# A minibinder against a Pseudomonas DUF7683 protein

The starting design was a 77-residue minibinder that laid a strand and a helix against its target, a DUF7683 domain-containing protein from Pseudomonas. All structures and outcomes described here were predicted by computer, and none was measured.

Target sequence: MKHYITGYNIGEDAQVFKVRLPLQLAELREIMQWPDDSYCVYDNELDDNQARKIGKLSGIELPDKLDFFLTTESD

Starting binder sequence: GENMKYFRYRFEVKRIRNGEVTPLKSRALKMSVDEELSDEEAVKKMRDYVRYFPSKFGLKEGDEIEIRVISKEEEEN

Structure prediction before any mutation:
Amino acid sequence: MKHYITGYNIGEDAQVFKVRLPLQLAELREIMQWPDDSYCVYDNELDDNQARKIGKLSGIELPDKLDFFLTTESD
Amino acid sequence: GENMKYFRYRFEVKRIRNGEVTPLKSRALKMSVDEELSDEEAVKKMRDYVRYFPSKFGLKEGDEIEIRVISKEEEEN
């Protein structure tokens, strides 16, 4: 599975940011506080704290003023 | 990677509180699954998600929710 952080301008549906994450499901489950791994199928909107944790753990600089989502694609 | 079909679902979710019906405004009312689901099955999955994170969706104890599938798209990776 491939995990991404995606970003959208506030109030818009057009994706303007997408970066692949080097994180595993177990790490993401901890950050997202999912009850099980199947919750990766949803478009998981990130709050500021979750986005910060993902950016820090991944070594990724996140642009300002975007709404961020965690998405998963099958291999 | 392999080409795999997946099914992209979008939902309308309405909160019912004291008889008042309010649509939720969220980009998180979507999911992608690797097998086609009936509308009933898809709705159940979205209900589980919304109920697990009630504060993210502005839900309180005693609120009811109504969920329907508003689009289903078959896509390939």

In the binder's third strand, K30 and S32 made backbone hydrogen bonds with target D43 and V41. Binder M31, K45, M46 and Y49 gathered around target Y42, while binder Y49, Y52 and F53 met target Y39. Two binder arginines, R8 and R27, formed salt bridges with target D43 and D67, respectively.

Each step applied one or two swaps to the current lead, meaning the best design up to that point.

## The first strand and the contacts around target D43

The first step was E2→Q, in a binder loop where the glutamate had no lasting contact with the target. The swap was predicted to be neutral, and the starting design remained the lead. The glutamine found no partner either, so the charge here probably mattered little.

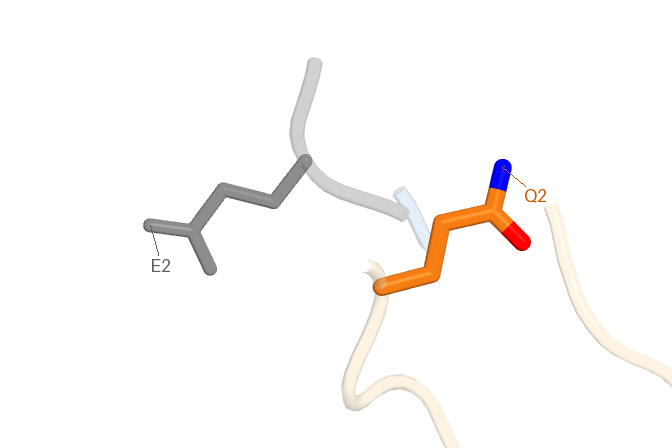
Binder E2→Q, with the old binder overlaid on the new pose, the old side chain gray and the new one orange; target residues, blue in other close-ups, are too distant to appear. Dashes in these pictures mark polar contacts in a single prediction; some don't hold up in repeat predictions, and the text doesn't count them.

The second step paired A28→F with K45→E. Binder A28, in a loop, only grazed target D43 and F69, while K45, in the helix, lay against target Y42 and hydrogen-bonded to it through the backbone. The pair ranked far worse, and the binder could not be placed reliably. The bulky ring may have crowded the interface, but this step could not separate its effect from that of the charge reversal.

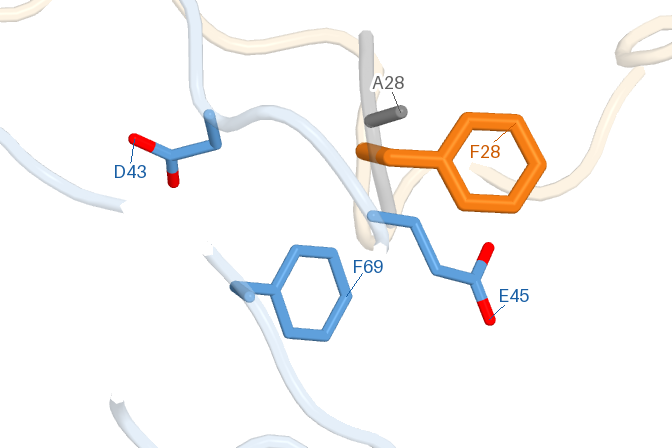
Binder A28→F with target D43, E45 and F69.

Next, R8→L replaced the first-strand arginine that formed a salt bridge with target D43. This was computed to be highly unfavorable. No dependable binding arrangement emerged, leaving it unclear whether the fault lay in removing arginine or in putting a branched hydrocarbon near an acidic group.

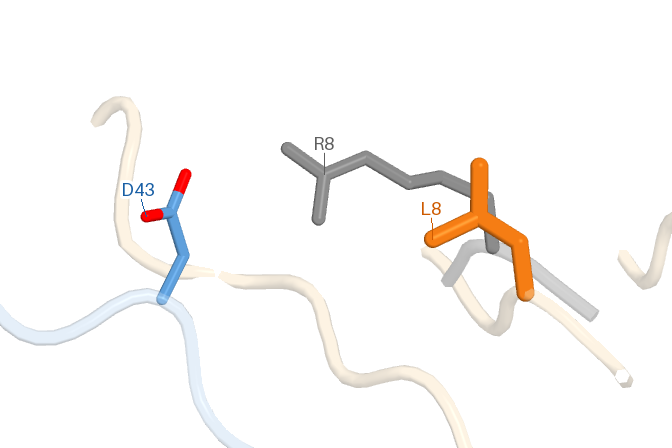
Binder R8→L beside target D43.

## The helix against target Y39 and Y42

The swap Y49→W enlarged a binder helix residue that rested on target Y39, Y42 and N44 and hydrogen-bonded to N44. It was expected to reduce affinity. Tryptophan touched the same residues but lacked the hydrogen bond, and binder M46 lost its contact with target Y42, although binder M4 gained one with target D75. The larger ring apparently covered the site without reproducing the fit of tyrosine.

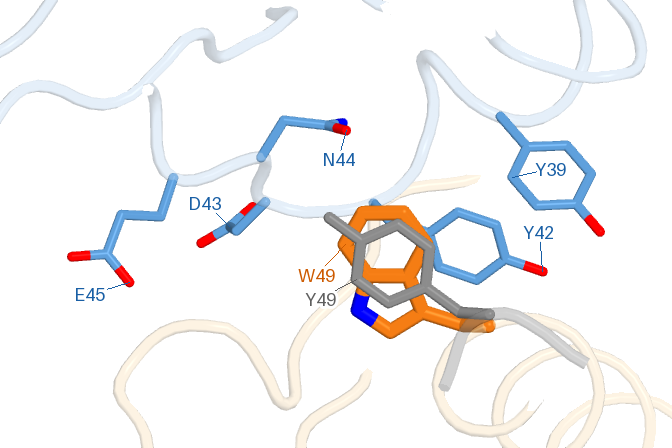
Binder Y49→W among target Y39, Y42, D43, N44 and E45.

One helical turn away, M46→F altered another side chain that leaned on target Y42. The variant was far inferior by the score. Phenylalanine still reached Y42, but binder K30 no longer packed against target D43, and binder R27 traded its packing on target D67 for target Y8. A rigid ring in place of flexible methionine may have shifted how the binder was seated.

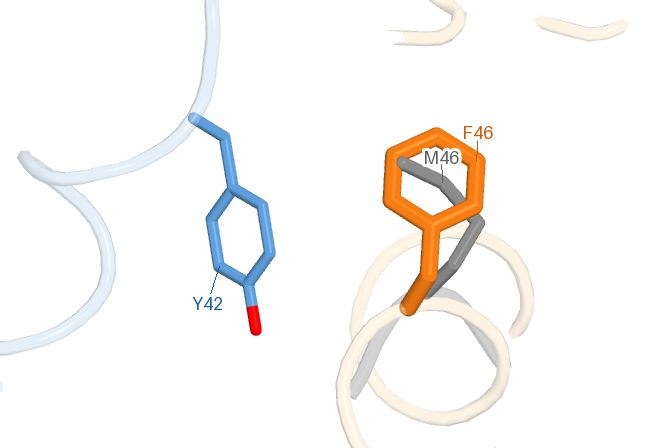
Binder M46→F next to target Y42.

Both interface tyrosines of the helix then changed together, as Y49→Q and Y52→I. Binder Y49 had spanned target Y39, Y42 and N44, while Y52 had covered target P35 and Y39 and hydrogen-bonded to the backbone of target Q33. The combination was predicted to be strongly deleterious, and it gave no well-defined complex. Losing both rings plausibly removed too much packing surface, though the share of each swap was unknown.

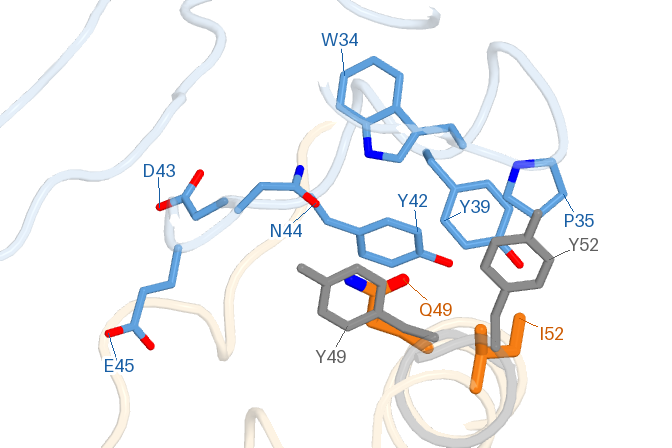
Binder Y49→Q and Y52→I with target residues including W34, P35, Y39, Y42 and N44.

## The third strand and the flanking contacts

The next step combined S32→A with Y52→F. Binder S32 paired its backbone with that of target V41, and Y52 contacted target Q33, P35 and Y39. The result ranked far worse. The backbone pairing survived, as did the ring's packing on P35 and Y39, but the hydrogen bond to Q33 was gone. Binder R27 also gave up packing on target D67 and engaged target Y8 and D13. Either missing hydroxyl, or that rearrangement, could have contributed.

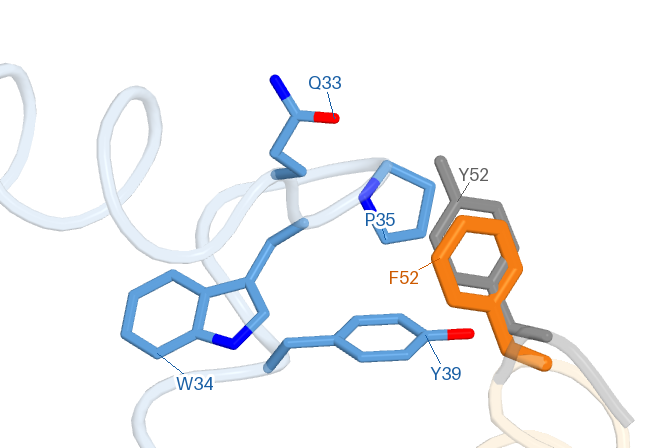
Binder Y52→F with target Q33, W34, P35 and Y39.

Another double swap, R27→S with S32→D, changed the loop arginine that lay on target D67 and F69 and paired with the charge of D67, along with the serine bonded to target V41. A large drop in affinity was predicted, and the binder's position became uncertain. Together the swaps made the binder more negative beside an acidic surface, a plausible penalty that could not be assigned to either alone.

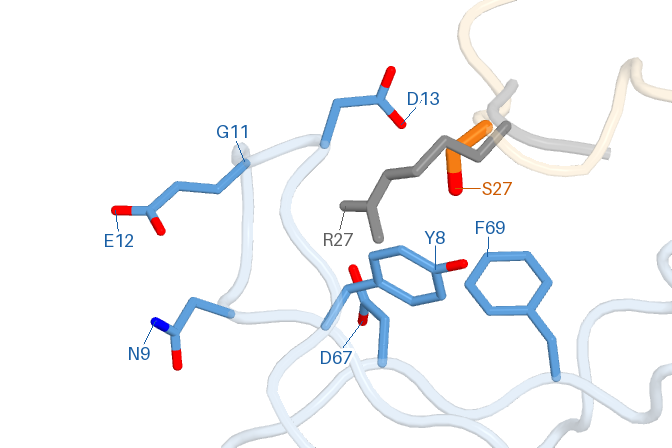
Binder R27→S with target residues including Y8, D13, D67 and F69.

In the third strand, M31→S shortened a binder side chain that nestled against target V41 and Y42. This was computed to be very unfavorable. Serine still touched both, but binder R27 lost its packing and salt bridge with target D67. A small polar group probably filled this hydrophobic space poorly, with effects that spread along the interface.

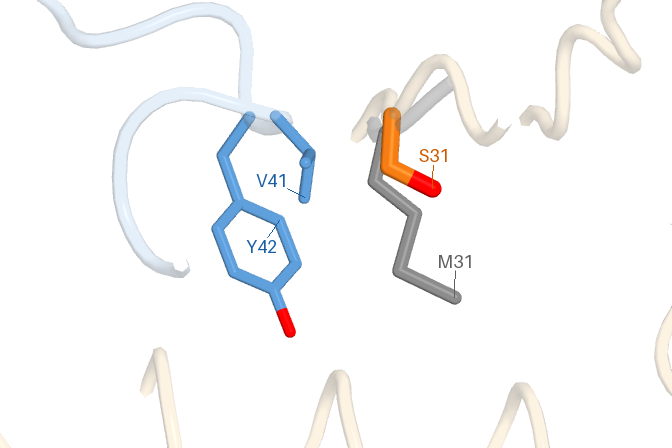
Binder M31→S against target V41 and Y42.

Just beyond the helix, F53→M replaced a binder loop residue that sat on target W34 and Y39. It ranked worse, so the starting design was still the current lead. Methionine merely brushed target N44, and binder R27 again exchanged packing on target D67 for contacts with target Y8 and D13. The target's aromatic patch seemed to prefer a flat ring to a flexible chain.

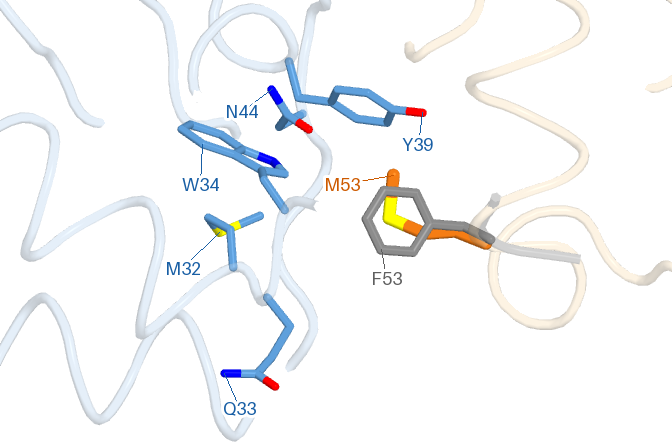
Binder F53→M with target M32, Q33, W34, Y39 and N44.

## Along the helix face

The swaps F11→V and K45→M came together. Binder F11, in the first strand, had no persistent target contact, whereas K45 met target Y42 through packing and a backbone hydrogen bond. The pair was expected to enhance affinity, and both swaps were carried forward in a new lead. V11 likewise made no lasting contact and M45 kept the interactions of the lysine, so the contacts did not explain the gain or show which swap produced it.

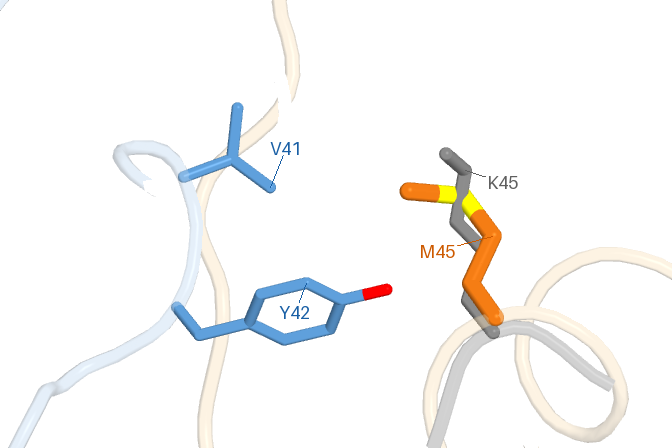
Binder K45→M beside target V41 and Y42.

In this lead, Y52→L replaced a tyrosine that lay across target W34, P35 and Y39 and hydrogen-bonded to the backbone of target Q33. By the score, the variant was greatly inferior. Leucine retained P35 and Y39 but lost W34 and Q33, while binder R27 gained a salt bridge to target D13 and stopped packing on target D67. As in the earlier changes at this position, the reach of the whole tyrosine side chain may have been hard to replace.

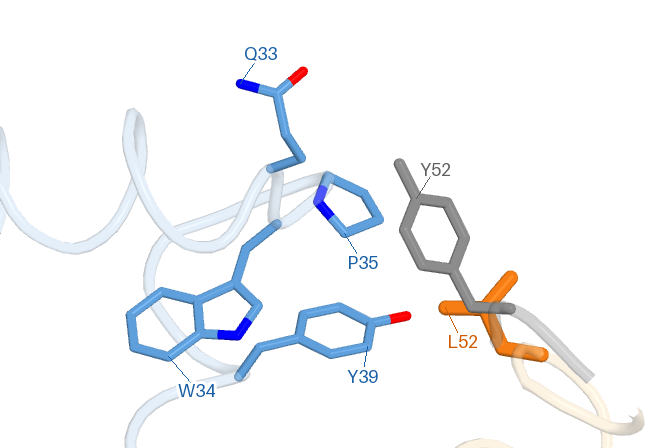
Binder Y52→L with target Q33, W34, P35 and Y39.

With Y49→E, a carboxylate replaced the binder ring that contacted target Y39, Y42 and N44. The swap was predicted to be severely deleterious, and no trustworthy placement was found. Loss of aromatic packing was a likely cause, perhaps compounded by repulsion from nearby target D43 and E45.

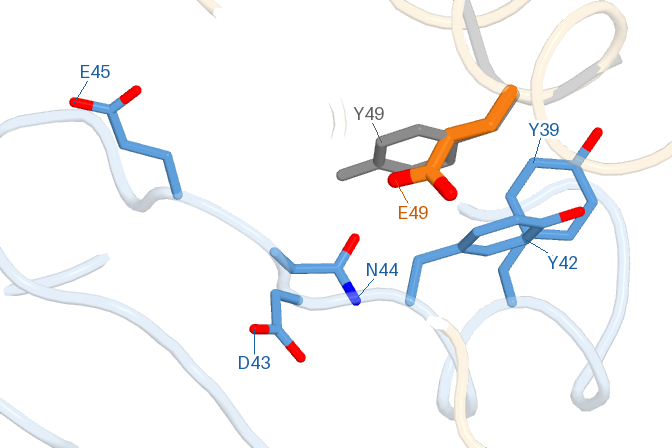
Binder Y49→E, overlaid on the earlier design's pose, with target Y39, Y42, D43, N44 and E45.

The swap M45→E then revisited the binder position that rested on target Y42 and bonded to it through the backbone. It ranked about level with the current lead, which kept its methionine. Glutamate preserved the backbone bond and replaced the packing with a further hydrogen bond to Y42. Elsewhere, binder R10 and K25 formed salt bridges with target D13 and E45, binder R27 bonded to the backbone of target N9, and binder Y52 lost its bond to target Q33.

Position 45 thus seemed tolerant, perhaps because its recurring hydrogen bond came from the main chain. That cast suspicion on A28→F in the second step, although the surrounding sequence had since changed.

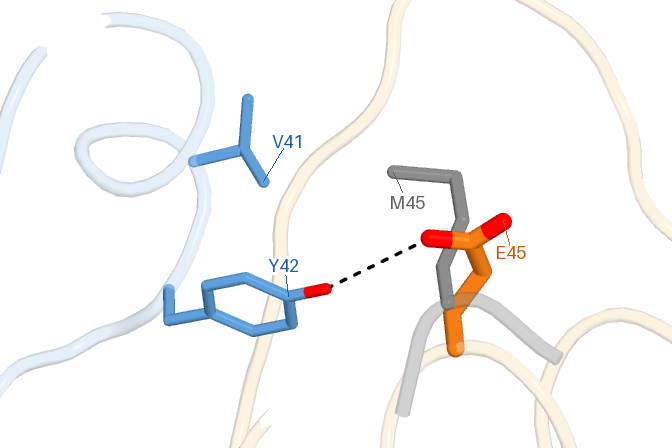
Binder M45→E beside target V41 and Y42.

## Opposite target D43 and N44

The swap R8→A cut the binder arginine that paired with target D43 back to a methyl group. It was predicted to be beneficial and became part of the current lead. Alanine had no stable target contact, but binder K25 gained a salt bridge with target E45, and binder R27 gained one with target D13 plus a hydrogen bond to the backbone of target N9. The bond from binder Y52 to target Q33 was lost.

The R8 salt bridge was therefore dispensable in this setting. Alanine may have let the surfaces settle together where leucine had not, though the two were tested in different leads. Similar new contacts had accompanied the neutral M45→E, so they were at most a partial explanation.

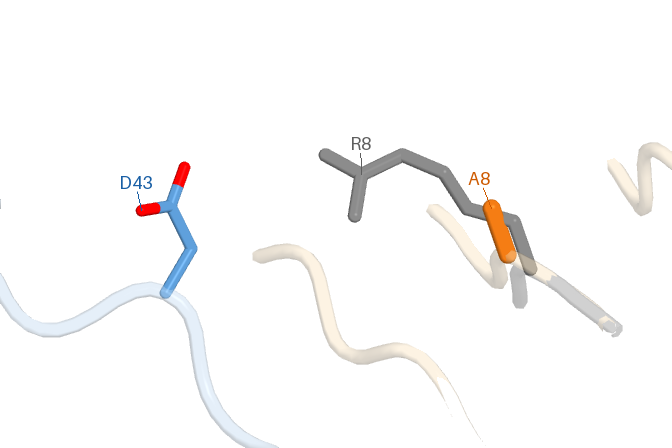
Binder R8→A near target D43.

In the helix, Y49→V placed a short, branched side chain where tyrosine had touched target Y39 and Y42 and hydrogen-bonded to target N44. It was expected to reduce affinity sharply and was not kept. The binder had no convincing position on the target, suggesting that hydrophobic character alone could not stand in for the ring.

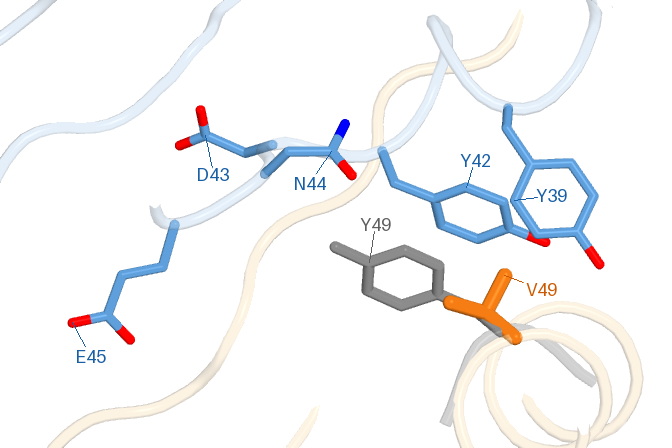
Binder Y49→V, overlaid on the earlier design's pose, with target Y39, Y42, D43, N44 and E45.

## The interface as a whole

The best design carried R8→A, F11→V and K45→M. It ranked far better than the start, and its interface was predicted with confidence.

Final binder sequence: GENMKYFAYRVEVKRIRNGEVTPLKSRALKMSVDEELSDEEAVKMMRDYVRYFPSKFGLKEGDEIEIRVISKEEEEN

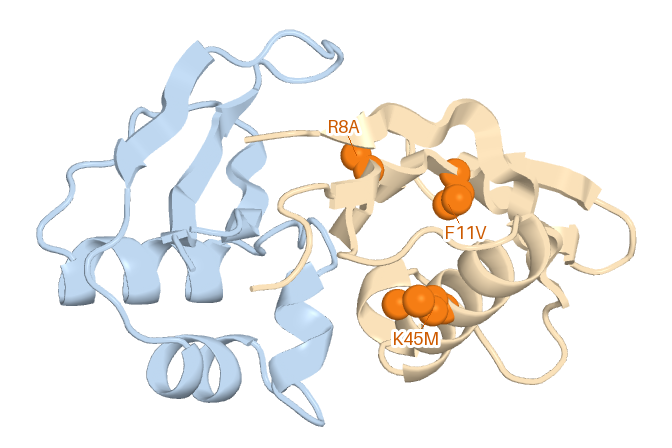
The final complex, with the target pale blue, the binder pale orange and the side chains changed by R8→A, F11→V and K45→M as orange spheres.

The predictions favored an aromatic cluster on the binder around target Y39. Tyrosine at 49, which also reached target Y42 and N44, outranked tryptophan, and every variant without a ring there fared far worse. Tyrosine was preferred at 52 and phenylalanine at 53. Against target Y42, methionine was favored over small, polar serine at binder position 31 and over rigid phenylalanine at 46. Backbone pairing from binder residues 30 and 32 aligned the strand with target D43 and V41.

Around this center, the predictions favored positive side chains facing the target's acids: binder R27 with D13 and D67, K30 with D43, and K25 with E45. Binder position 45 accepted varied chemistry, and position 8 did well with alanine. The changes to avoid were leucine at 8, loss of the interface rings or the methionines at 31 and 46, and, less certainly, bulk at 28 or a shift toward negative charge at 27 and 32.